# A minibinder for ornithine carbamoyltransferase

This site on ornithine carbamoyltransferase mixes hydrophobic side chains with charged helix surfaces and exposed loop backbone. A binder has to cover the greasy parts without stranding polar groups away from water, and here a 69-residue minibinder meets them with three strands and adjoining loops. Every structure, gain, loss and neutral result below is computed rather than measured.

Target sequence: MVAALKGRDFLTLRDFSADEILEILKLAKKVKGSRNMFRGALDGRGVAMIFEKPSTRTRIFFEMAVSELGGTPIYLRPMEMQLKRGESLADTARVLSRYVSLIMARVYEYETLVDLAKWAEIPVVNGLSNINHPLQTLADLLTIWERFGRFREVKIAWIGDGDNVCNSLLVGAAKLGLNVAVATPKGYEPNKEFVDEALKEAERSGSSIEFYEDPVEAVSGADVVMTDTFVSMGMEAEAEKRLKIFLPKYQVTADLMKHAKPDAIFMHPLPAHRGQEVSAEVIDGERSAVWDQAENRLHTSKALLLMLLGSS

Starting binder: RRYRVDAYLHYTDDGRRYLIVIRRYRDDDGRDRAEYVAFDWDTNEVVLELDRPDSPALYDAVKAWLERR

Predicted structure:
Amino acid sequence: MVAALKGRDFLTLRDFSADEILEILKLAKKVKGSRNMFRGALDGRGVAMIFEKPSTRTRIFFEMAVSELGGTPIYLRPMEMQLKRGESLADTARVLSRYVSLIMARVYEYETLVDLAKWAEIPVVNGLSNINHPLQTLADLLTIWERFGRFREVKIAWIGDGDNVCNSLLVGAAKLGLNVAVATPKGYEPNKEFVDEALKEAERSGSSIEFYEDPVEAVSGADVVMTDTFVSMGMEAEAEKRLKIFLPKYQVTADLMKHAKPDAIFMHPLPAHRGQEVSAEVIDGERSAVWDQAENRLHTSKALLLMLLGSS
Amino acid sequence: RRYRVDAYLHYTDDGRRYLIVIRRYRDDDGRDRAEYVAFDWDTNEVVLELDRPDSPALYDAVKAWLERR
Repeated sequence: MVAALKGRDFLTLRDFSADEILEILKLAKKVKGSRNMFRGALDGRGVAMIFEKPSTRTRIFFEMAVSELGGTPIYLRPMEMQLKRGESLADTARVLSRYVSLIMARVYEYETLVDLAKWAEIPVVNGLSNINHPLQTLADLLTIWERFGRFREVKIAWIGDGDNVCNSLLVGAAKLGLNVAVATPKGYEPNKEFVDEALKEAERSGSSIEFYEDPVEAVSGADVVMTDTFVSMGMEAEAEKRLKIFLPKYQVTADLMKHAKPDAIFMHPLPAHRGQEVSAEVIDGERSAVWDQAENRLHTSKALLLMLLGSS
Repeated sequence: RRYRVDAYLHYTDDGRRYLIVIRRYRDDDGRDRAEYVAFDWDTNEVVLELDRPDSPALYDAVKAWLERR
């Protein structure tokens, strides 16, 4: 039965073994290569998609992941205020468990996902939280695997803000045996709990996890150079301050990329801000894998849905 | 066109793993068909592709073929 993770929640890669993550990625390769064979695998199954934070891209690829498997995606948004005003999150989770087969939620606070999962009788999937983004990491790992054919000895250089994407990447990479070098300004390091988990996993996997202030030291010899926006949605008031802290030193430029391996790729979860975290030359250039990375959000989400729910 | 899809992870006696995906449909003549794809789970190689009249014996034959492979 392909549903080896049936009934599980997907809140953090910290909850998944290296083997479990690899199984999801193995299924994602098959789903990508034989797309039509899996149509109808979730026929008659509803999937609730709760968005506290709007995201056009997340809505589209996850809605398409459900639809391509023959399921029914149900977008739910405006009741956030009523949930916060008195409707029990537990009641909502229990009622949805009677109507749909899975809840994906994109939330402000990670604890909202924990509470949903506590009361839901169906899987809860983290679509993004303030501390992590495990769906993004699945896509990133698949993209790396497609490009290099392996995880062992692949080096990722993360440049910029130690944000929620960085936190998930550290854990996923450490578990699968990739090396990671992180360069951040002082005060913008990744979350300590995720760093501690990644370091513990690295001892078992043989992964090297390193931290720098200097982007050149991090990028040296890297197979992958990765960054994210310095100014996320909702941070517009902080934009001037953050850009002064990060720029010009933490911009991924063609000059910075020269320190990486000759065949190194650039990755970014999107949306990208050309002239901020990355130059147009790099993201639009031949080394950029961001479009394959974005496509793989669809395929890894389909694989995850199959692993958590099974076929119909 | 309506499809019913099943996916099974089959372990051979010697420990090889295959994903068997079965897409069942009704053709234009009203006959029940089954389309099979089998993947080597670890390498991602497609080792079997076929489309045949659906029957209970077909699944057993596919498993037996994978065992002897």

Each mutant is built on and compared with the incumbent, the best design so far. Mutations are always in the binder and carry forward only where stated.

## The first and second strands

The predicted effect of aspartate in place of Tyr8 is much weaker binding. The tyrosine only grazes target Met1, and the mutant has no reliable pose, so contacts do not explain the loss. Aspartate's poor fit to strands may contribute.

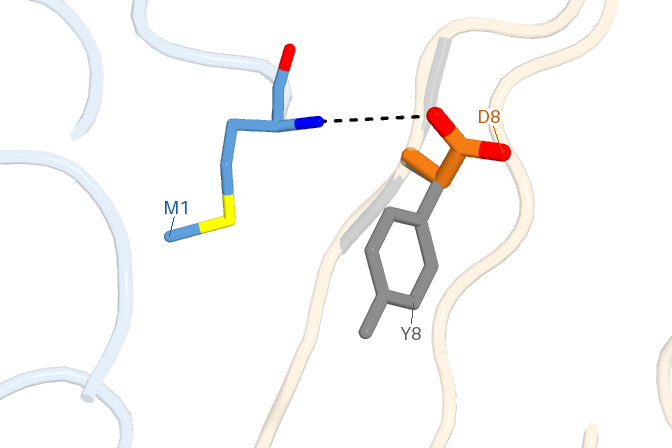
Aspartate (orange) in place of Tyr8 (gray), with target Met1 (blue). The close-ups each come from a single predicted structure, whose polar contacts are dashed; the text goes by what most predictions agree on, which may be fewer bonds.

With glutamate in place of Ala7 and tyrosine in place of Leu19, the binder is predicted to fall far short of the incumbent. Ala7 and Leu19 both rest on target Val2, and the leucine also meets Lys30 and Phe38. The mutant sits elsewhere, its glutamate against target Ser279 and Ala280 and its tyrosine against Arg274 and Gly275. Added charge or bulk may spoil the original fit.

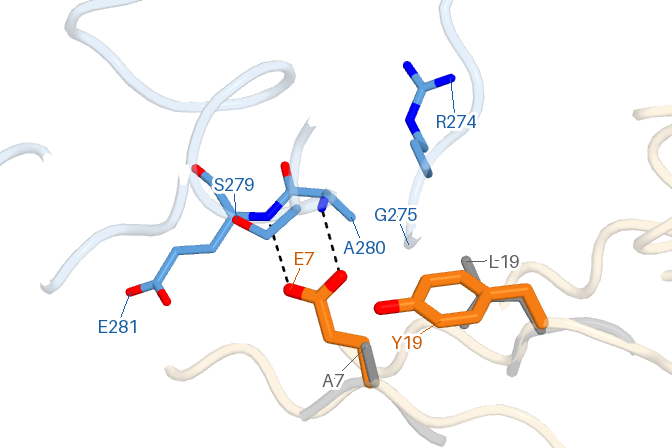
Glutamate in place of Ala7 and tyrosine in place of Leu19, with the old binder overlaid on the new pose near target Arg274, Gly275 and Ser279 to Glu281.

## Contacts along the target's helices

With tyrosine in place of Asp42 and aspartate in place of Asn44, modelled binding is far weaker than the incumbent's. Asp42 forms a salt bridge with target Lys26, while Asn44 leans on target Lys29. No dependable pose emerges, suggesting that a nearby carboxylate cannot stand in for the original one.

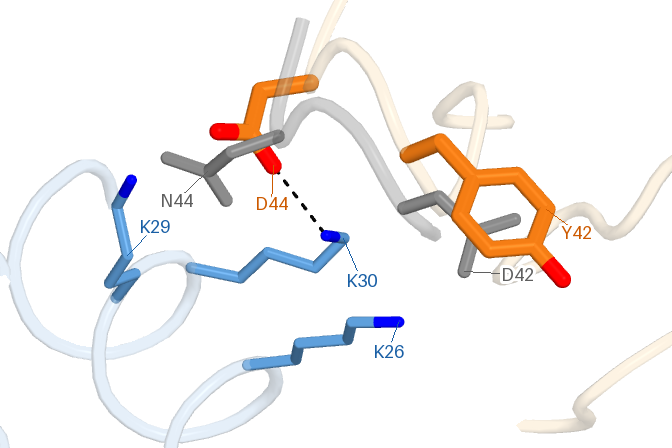
Tyrosine in place of Asp42 and aspartate in place of Asn44, with target Lys26, Lys29 and Lys30.

Judged against the incumbent, isoleucine in place of Val5, tryptophan in place of Phe39 and aspartate in place of Asn44 confer greatly diminished predicted binding. Val5 fits against target Phe38, Gly40 and Ala41, and Phe39 against target Lys30, Ser34 and Phe38. Larger side chains may crowd these spots, but the mutant's placement is too uncertain to tell.

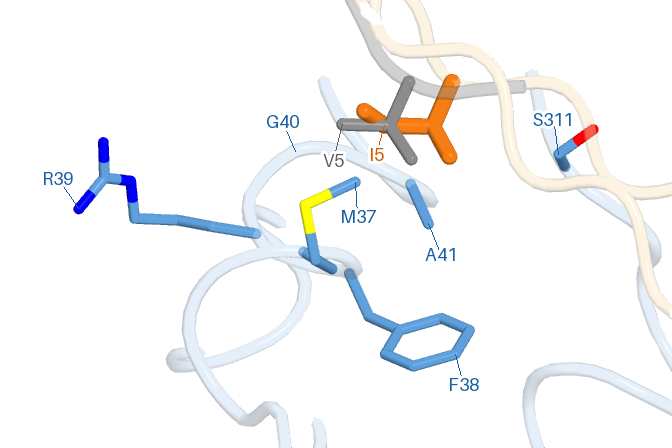
Isoleucine in place of Val5, with target Met37 to Ala41 and Ser311.

The expected effect of alanine in place of Arg23 is that binding gets much weaker. The arginine lies against target Asn36 and Met37 and hydrogen-bonds to the Asn36 backbone. The mutant finds no convincing pose, probably because a methyl group offers neither that reach nor a hydrogen-bond donor.

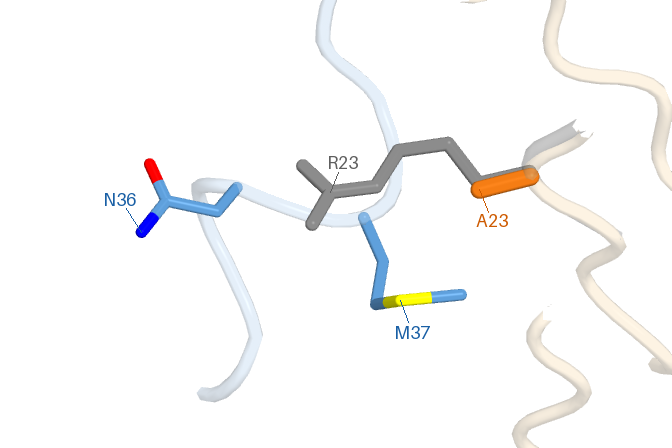
Alanine in place of Arg23, overlaid on the earlier pose beside target Asn36 and Met37.

Assessed with serine in place of Asp42, the binder is predicted to underperform the incumbent badly. The salt bridge to target Lys26 disappears, and serine makes no lasting contact. This lone mutation points to the charge pair as an important anchor.

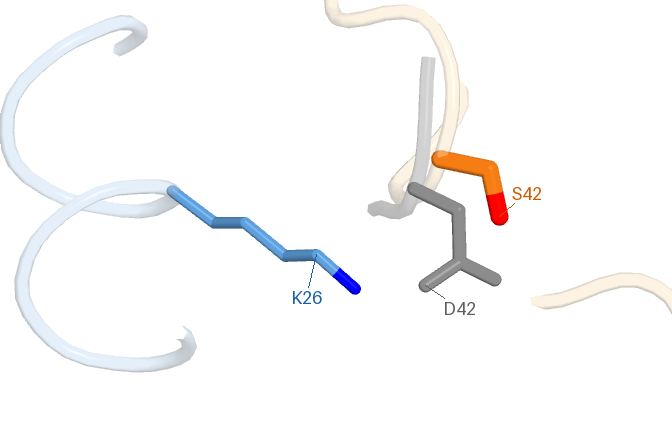
Serine in place of Asp42, with target Lys26.

With glutamine in place of Arg23 and histidine in place of Asp42, computed binding is far weaker than the incumbent's. The partners of target Asn36, Met37 and Lys26 change together, and the pose is unresolved. Given the serine result, losing the salt bridge could be enough.

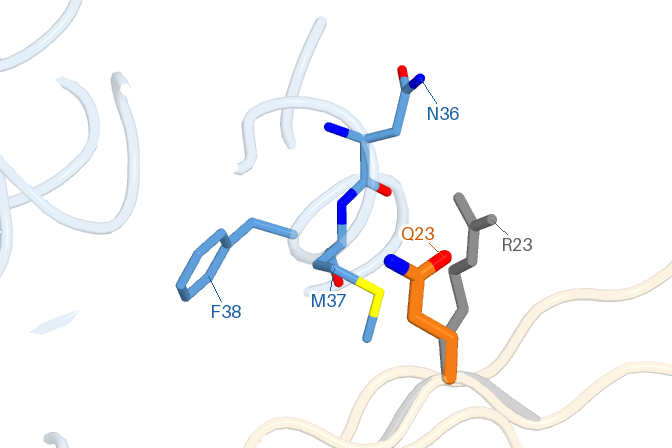
Glutamine in place of Arg23, overlaid on the earlier pose beside target Asn36, Met37 and Phe38.

Judged against the incumbent, lysine in place of Val37 confers improved predicted binding. Valine touches only target Met37, whereas lysine keeps that contact and reaches target Ser34 with a hydrogen bond. Its hydrocarbon stem and polar tip seem to suit this mixed surface. Although binder Arg23 no longer rests on target Asn36, this mutant becomes the incumbent.

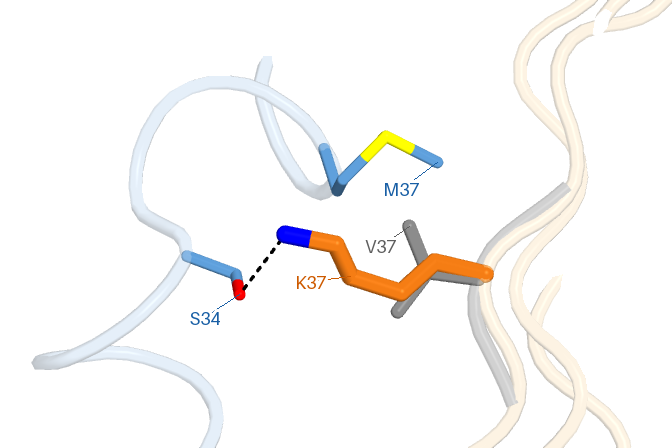
Lysine in place of Val37, with target Ser34 and Met37.

## Around target Met37 and the binder's loops

The expected effect of glutamine in place of Arg23 and serine in place of Asn44 is that binding gets neither stronger nor weaker. Glutamine trades arginine's contact with target Met37 for hydrogen bonds to the backbone of Asn36 and Arg39. Serine hydrogen-bonds to target Lys30, which the asparagine only brushes. These bonds may merely repay the cost of displacing water.

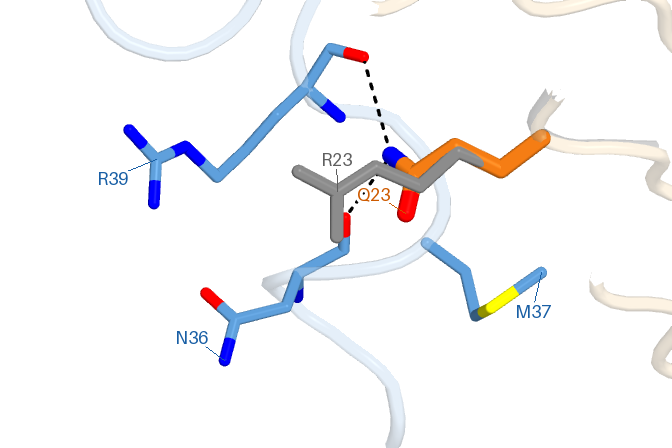
Glutamine in place of Arg23, with target Asn36, Met37 and Arg39.

Assessed with asparagine in place of Arg1, tryptophan in place of Arg23 and lysine in place of Trp41, the binder is predicted to trail the incumbent by a wide margin. Arg1 has no stable partner, and Arg23 touches target Met37. Trp41 spans target Val2, Glu23, Lys26, Leu27 and Lys30, hydrogen-bonding to Glu23. Losing that ring is a plausible cause, though it is not tested alone and the mutant lacks a trustworthy pose.

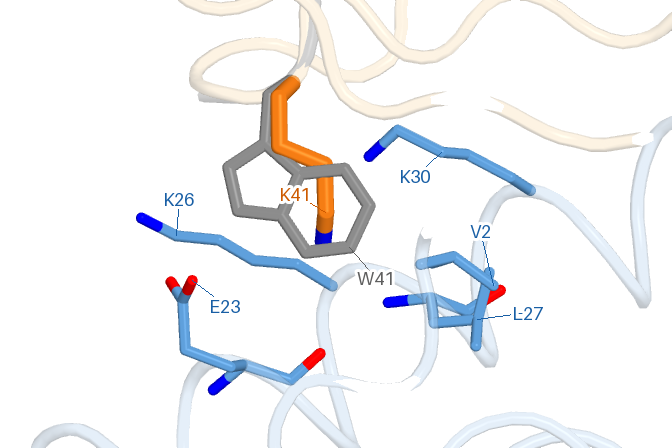
Lysine in place of Trp41, overlaid on the earlier pose among target Val2, Glu23, Lys26, Leu27 and Lys30.

With aspartate in place of Leu9 and glutamine in place of Arg23, expected binding is about the same as the incumbent's. Aspartate settles against target Met1 and Val2, which leucine hardly reaches, and glutamine again bonds to the target backbone at Asn36 and Arg39. Binder Ala7 and Leu19 lose contact with target Val2 and Phe38 respectively, perhaps offsetting the gains.

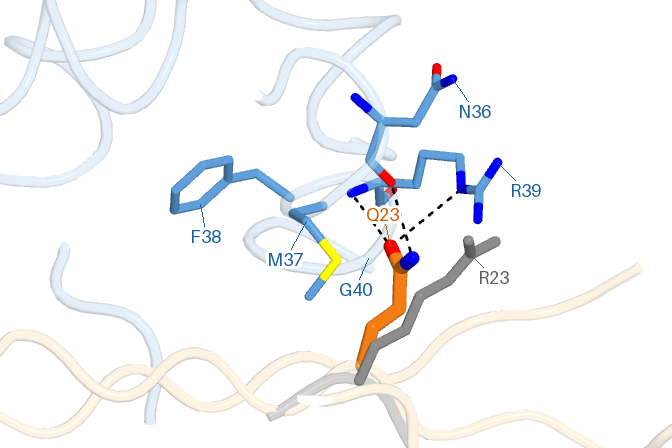
Glutamine in place of Arg23, with target Asn36 to Gly40.

Relative to the incumbent, leucine in place of Glu35 and valine in place of Lys37 confer diminished predicted binding. Both positions still touch target Met37, but the hydrogen bond to target Ser34 is gone. Undoing the earlier lysine mutation probably contributes, while leucine's own effect is unknown.

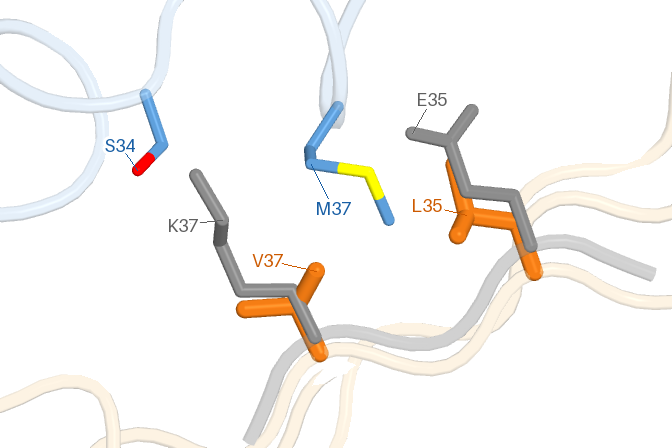
Leucine in place of Glu35 and valine in place of Lys37, with target Ser34 and Met37.

The predicted effect of glutamate in place of Arg23 is weaker binding. The pose changes, and position 23 loses target Met37 without finding another steady partner. Unlike arginine or glutamine, a charged glutamate cannot donate hydrogen bonds to backbone carbonyls, which may explain the difference.

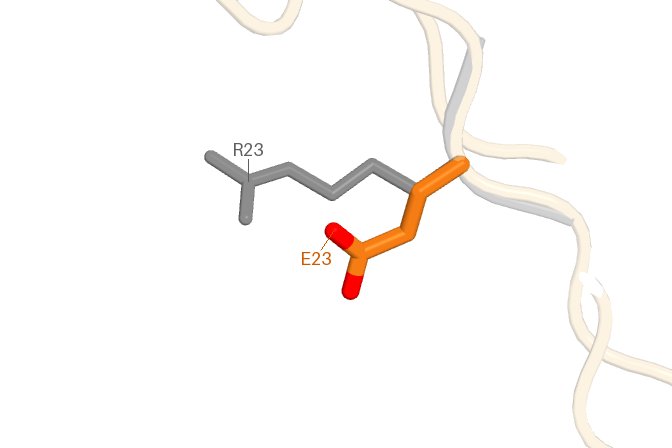
Glutamate in place of Arg23, with the old binder overlaid on the new pose and no target residue near enough to draw.

Assessed with glutamine in place of Arg23 alone, the binder is expected to perform like the incumbent. Glutamine keeps target Met37 and bonds to the backbone of Asn36 and Arg39, while binder Leu19 loses target Phe38. A positive charge thus appears unnecessary here. The incumbent retains arginine.

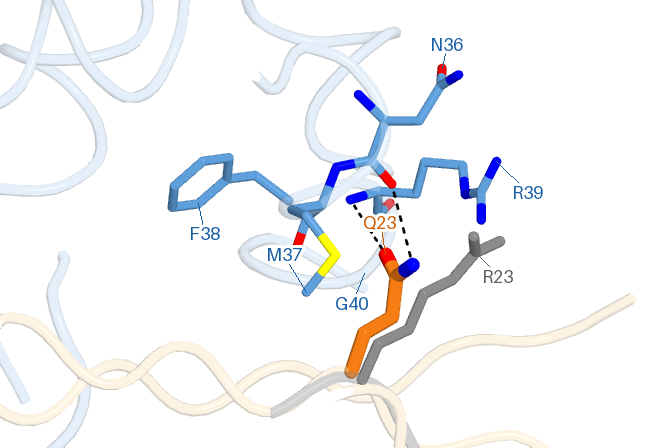
Glutamine in place of Arg23, beside the target stretch from Asn36 to Gly40.

## Across the face of the sheet

With isoleucine in place of Glu35 and methionine in place of Phe39, modelled binding is far weaker than the incumbent's. Glu35 lies on target Met37, and Phe39 on target Lys30 and Ser34. In the mutant's different pose, isoleucine has no steady partner and methionine just skims target Lys192. The flat ring may help seat the binder, but the two effects cannot be separated.

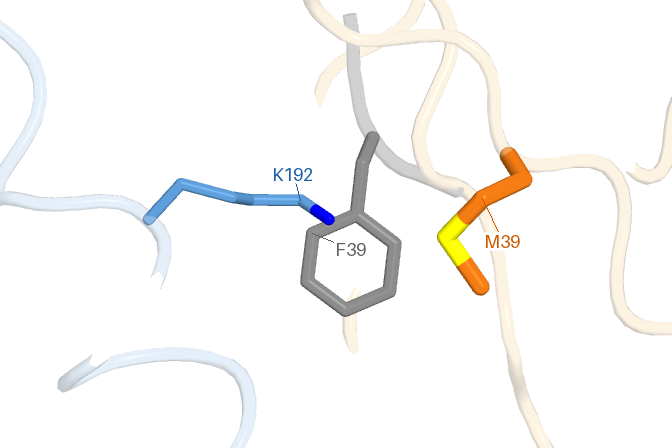
Methionine in place of Phe39, with the old binder overlaid on the new pose near target Lys192.

Judged against the incumbent, histidine in place of Tyr3, tyrosine in place of Ala7 and lysine in place of Glu35 confer improved computed binding. Where alanine touches target Val2, tyrosine lies against Ala41, Leu306, Gly310 and Ser311. It hydrogen-bonds to the backbone of the last three and keeps its own backbone bond to Ser311. Histidine loses a glancing contact with target Arg39 and Gly40, and lysine loosens the one with target Met37. Binder Tyr7 is therefore a plausible but unisolated source of the gain. All three mutations carry forward.

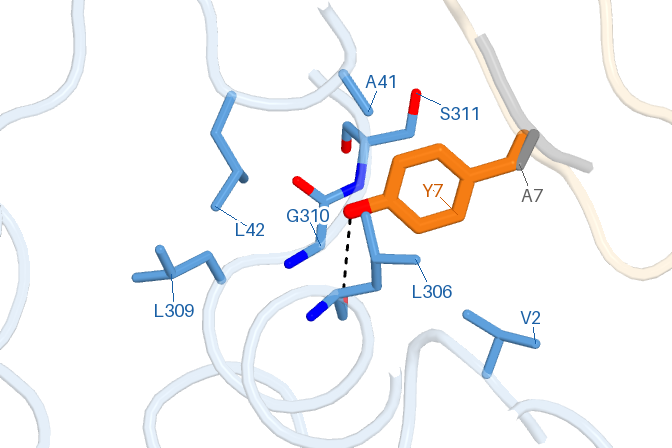
Tyrosine in place of Ala7, with target residues including Val2, Ala41, Leu306, Gly310 and Ser311.

The predicted effect of tyrosine in place of His3 and glutamine in place of Arg23 is stronger binding. Histidine has no steady contact, whereas the restored tyrosine rests on target Arg39. Glutamine keeps the bonds that arginine makes in this incumbent to the target backbone at Asn36 and Arg39, but leans on Met37 instead of Arg39. Binder Arg2 also gains a salt bridge with target Asp43, and binder Val5 regains target Phe38. Since glutamine alone is neutral in the earlier background, the gain may depend on tyrosine or on the combination. Both mutations are kept.

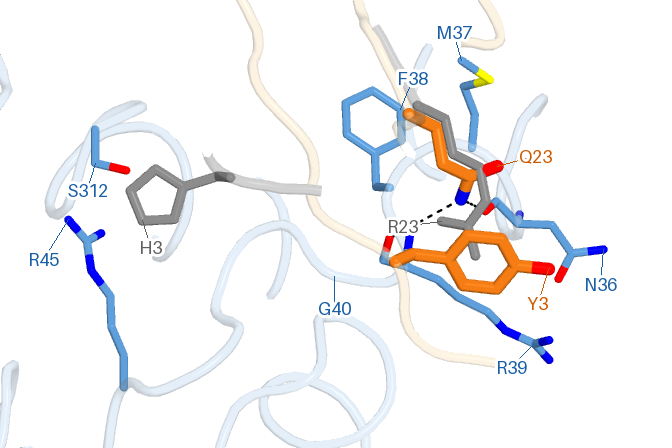
Tyrosine in place of His3 and glutamine in place of Arg23, with target Asn36 to Gly40, Arg45 and Ser312.

## The whole interface

The best design differs from the start by Tyr7, Gln23, Lys35 and Lys37, and is predicted to bind far better.

Final binder: RRYRVDYYLHYTDDGRRYLIVIQRYRDDDGRDRAKYKAFDWDTNEVVLELDRPDSPALYDAVKAWLERR

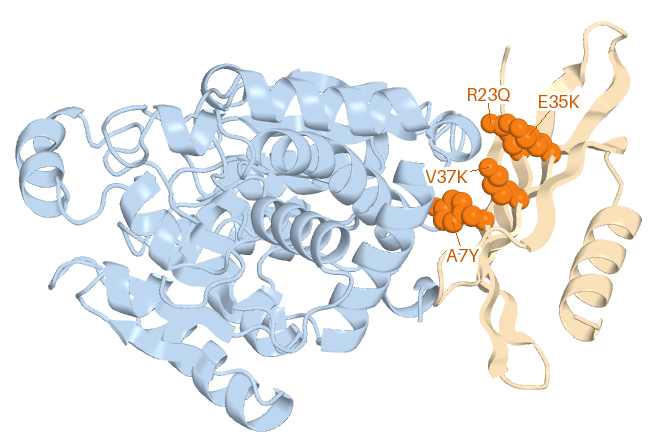
The final complex, with the target pale blue, the binder pale orange and side chains that differ from the start as orange spheres.

The predictions favor a binder with aromatic side chains at Trp41 and Phe39, around target Lys30, and at Tyr7, against the target's C-terminal end. Aliphatic Val5, Leu19 and Val21 cover target Phe38. Binder Asp42 supplies a carboxylate for target Lys26, and binder Lys37 reaches target Ser34 while touching Met37. Binder position 23 suits a long hydrogen-bond donor, glutamine or arginine.

The clearest things to avoid are losing the carboxylate at binder position 42, alanine or glutamate at 23, and aspartate at 8. Replacing Phe39 or Trp41 also looks risky, though that evidence comes only from combined mutations.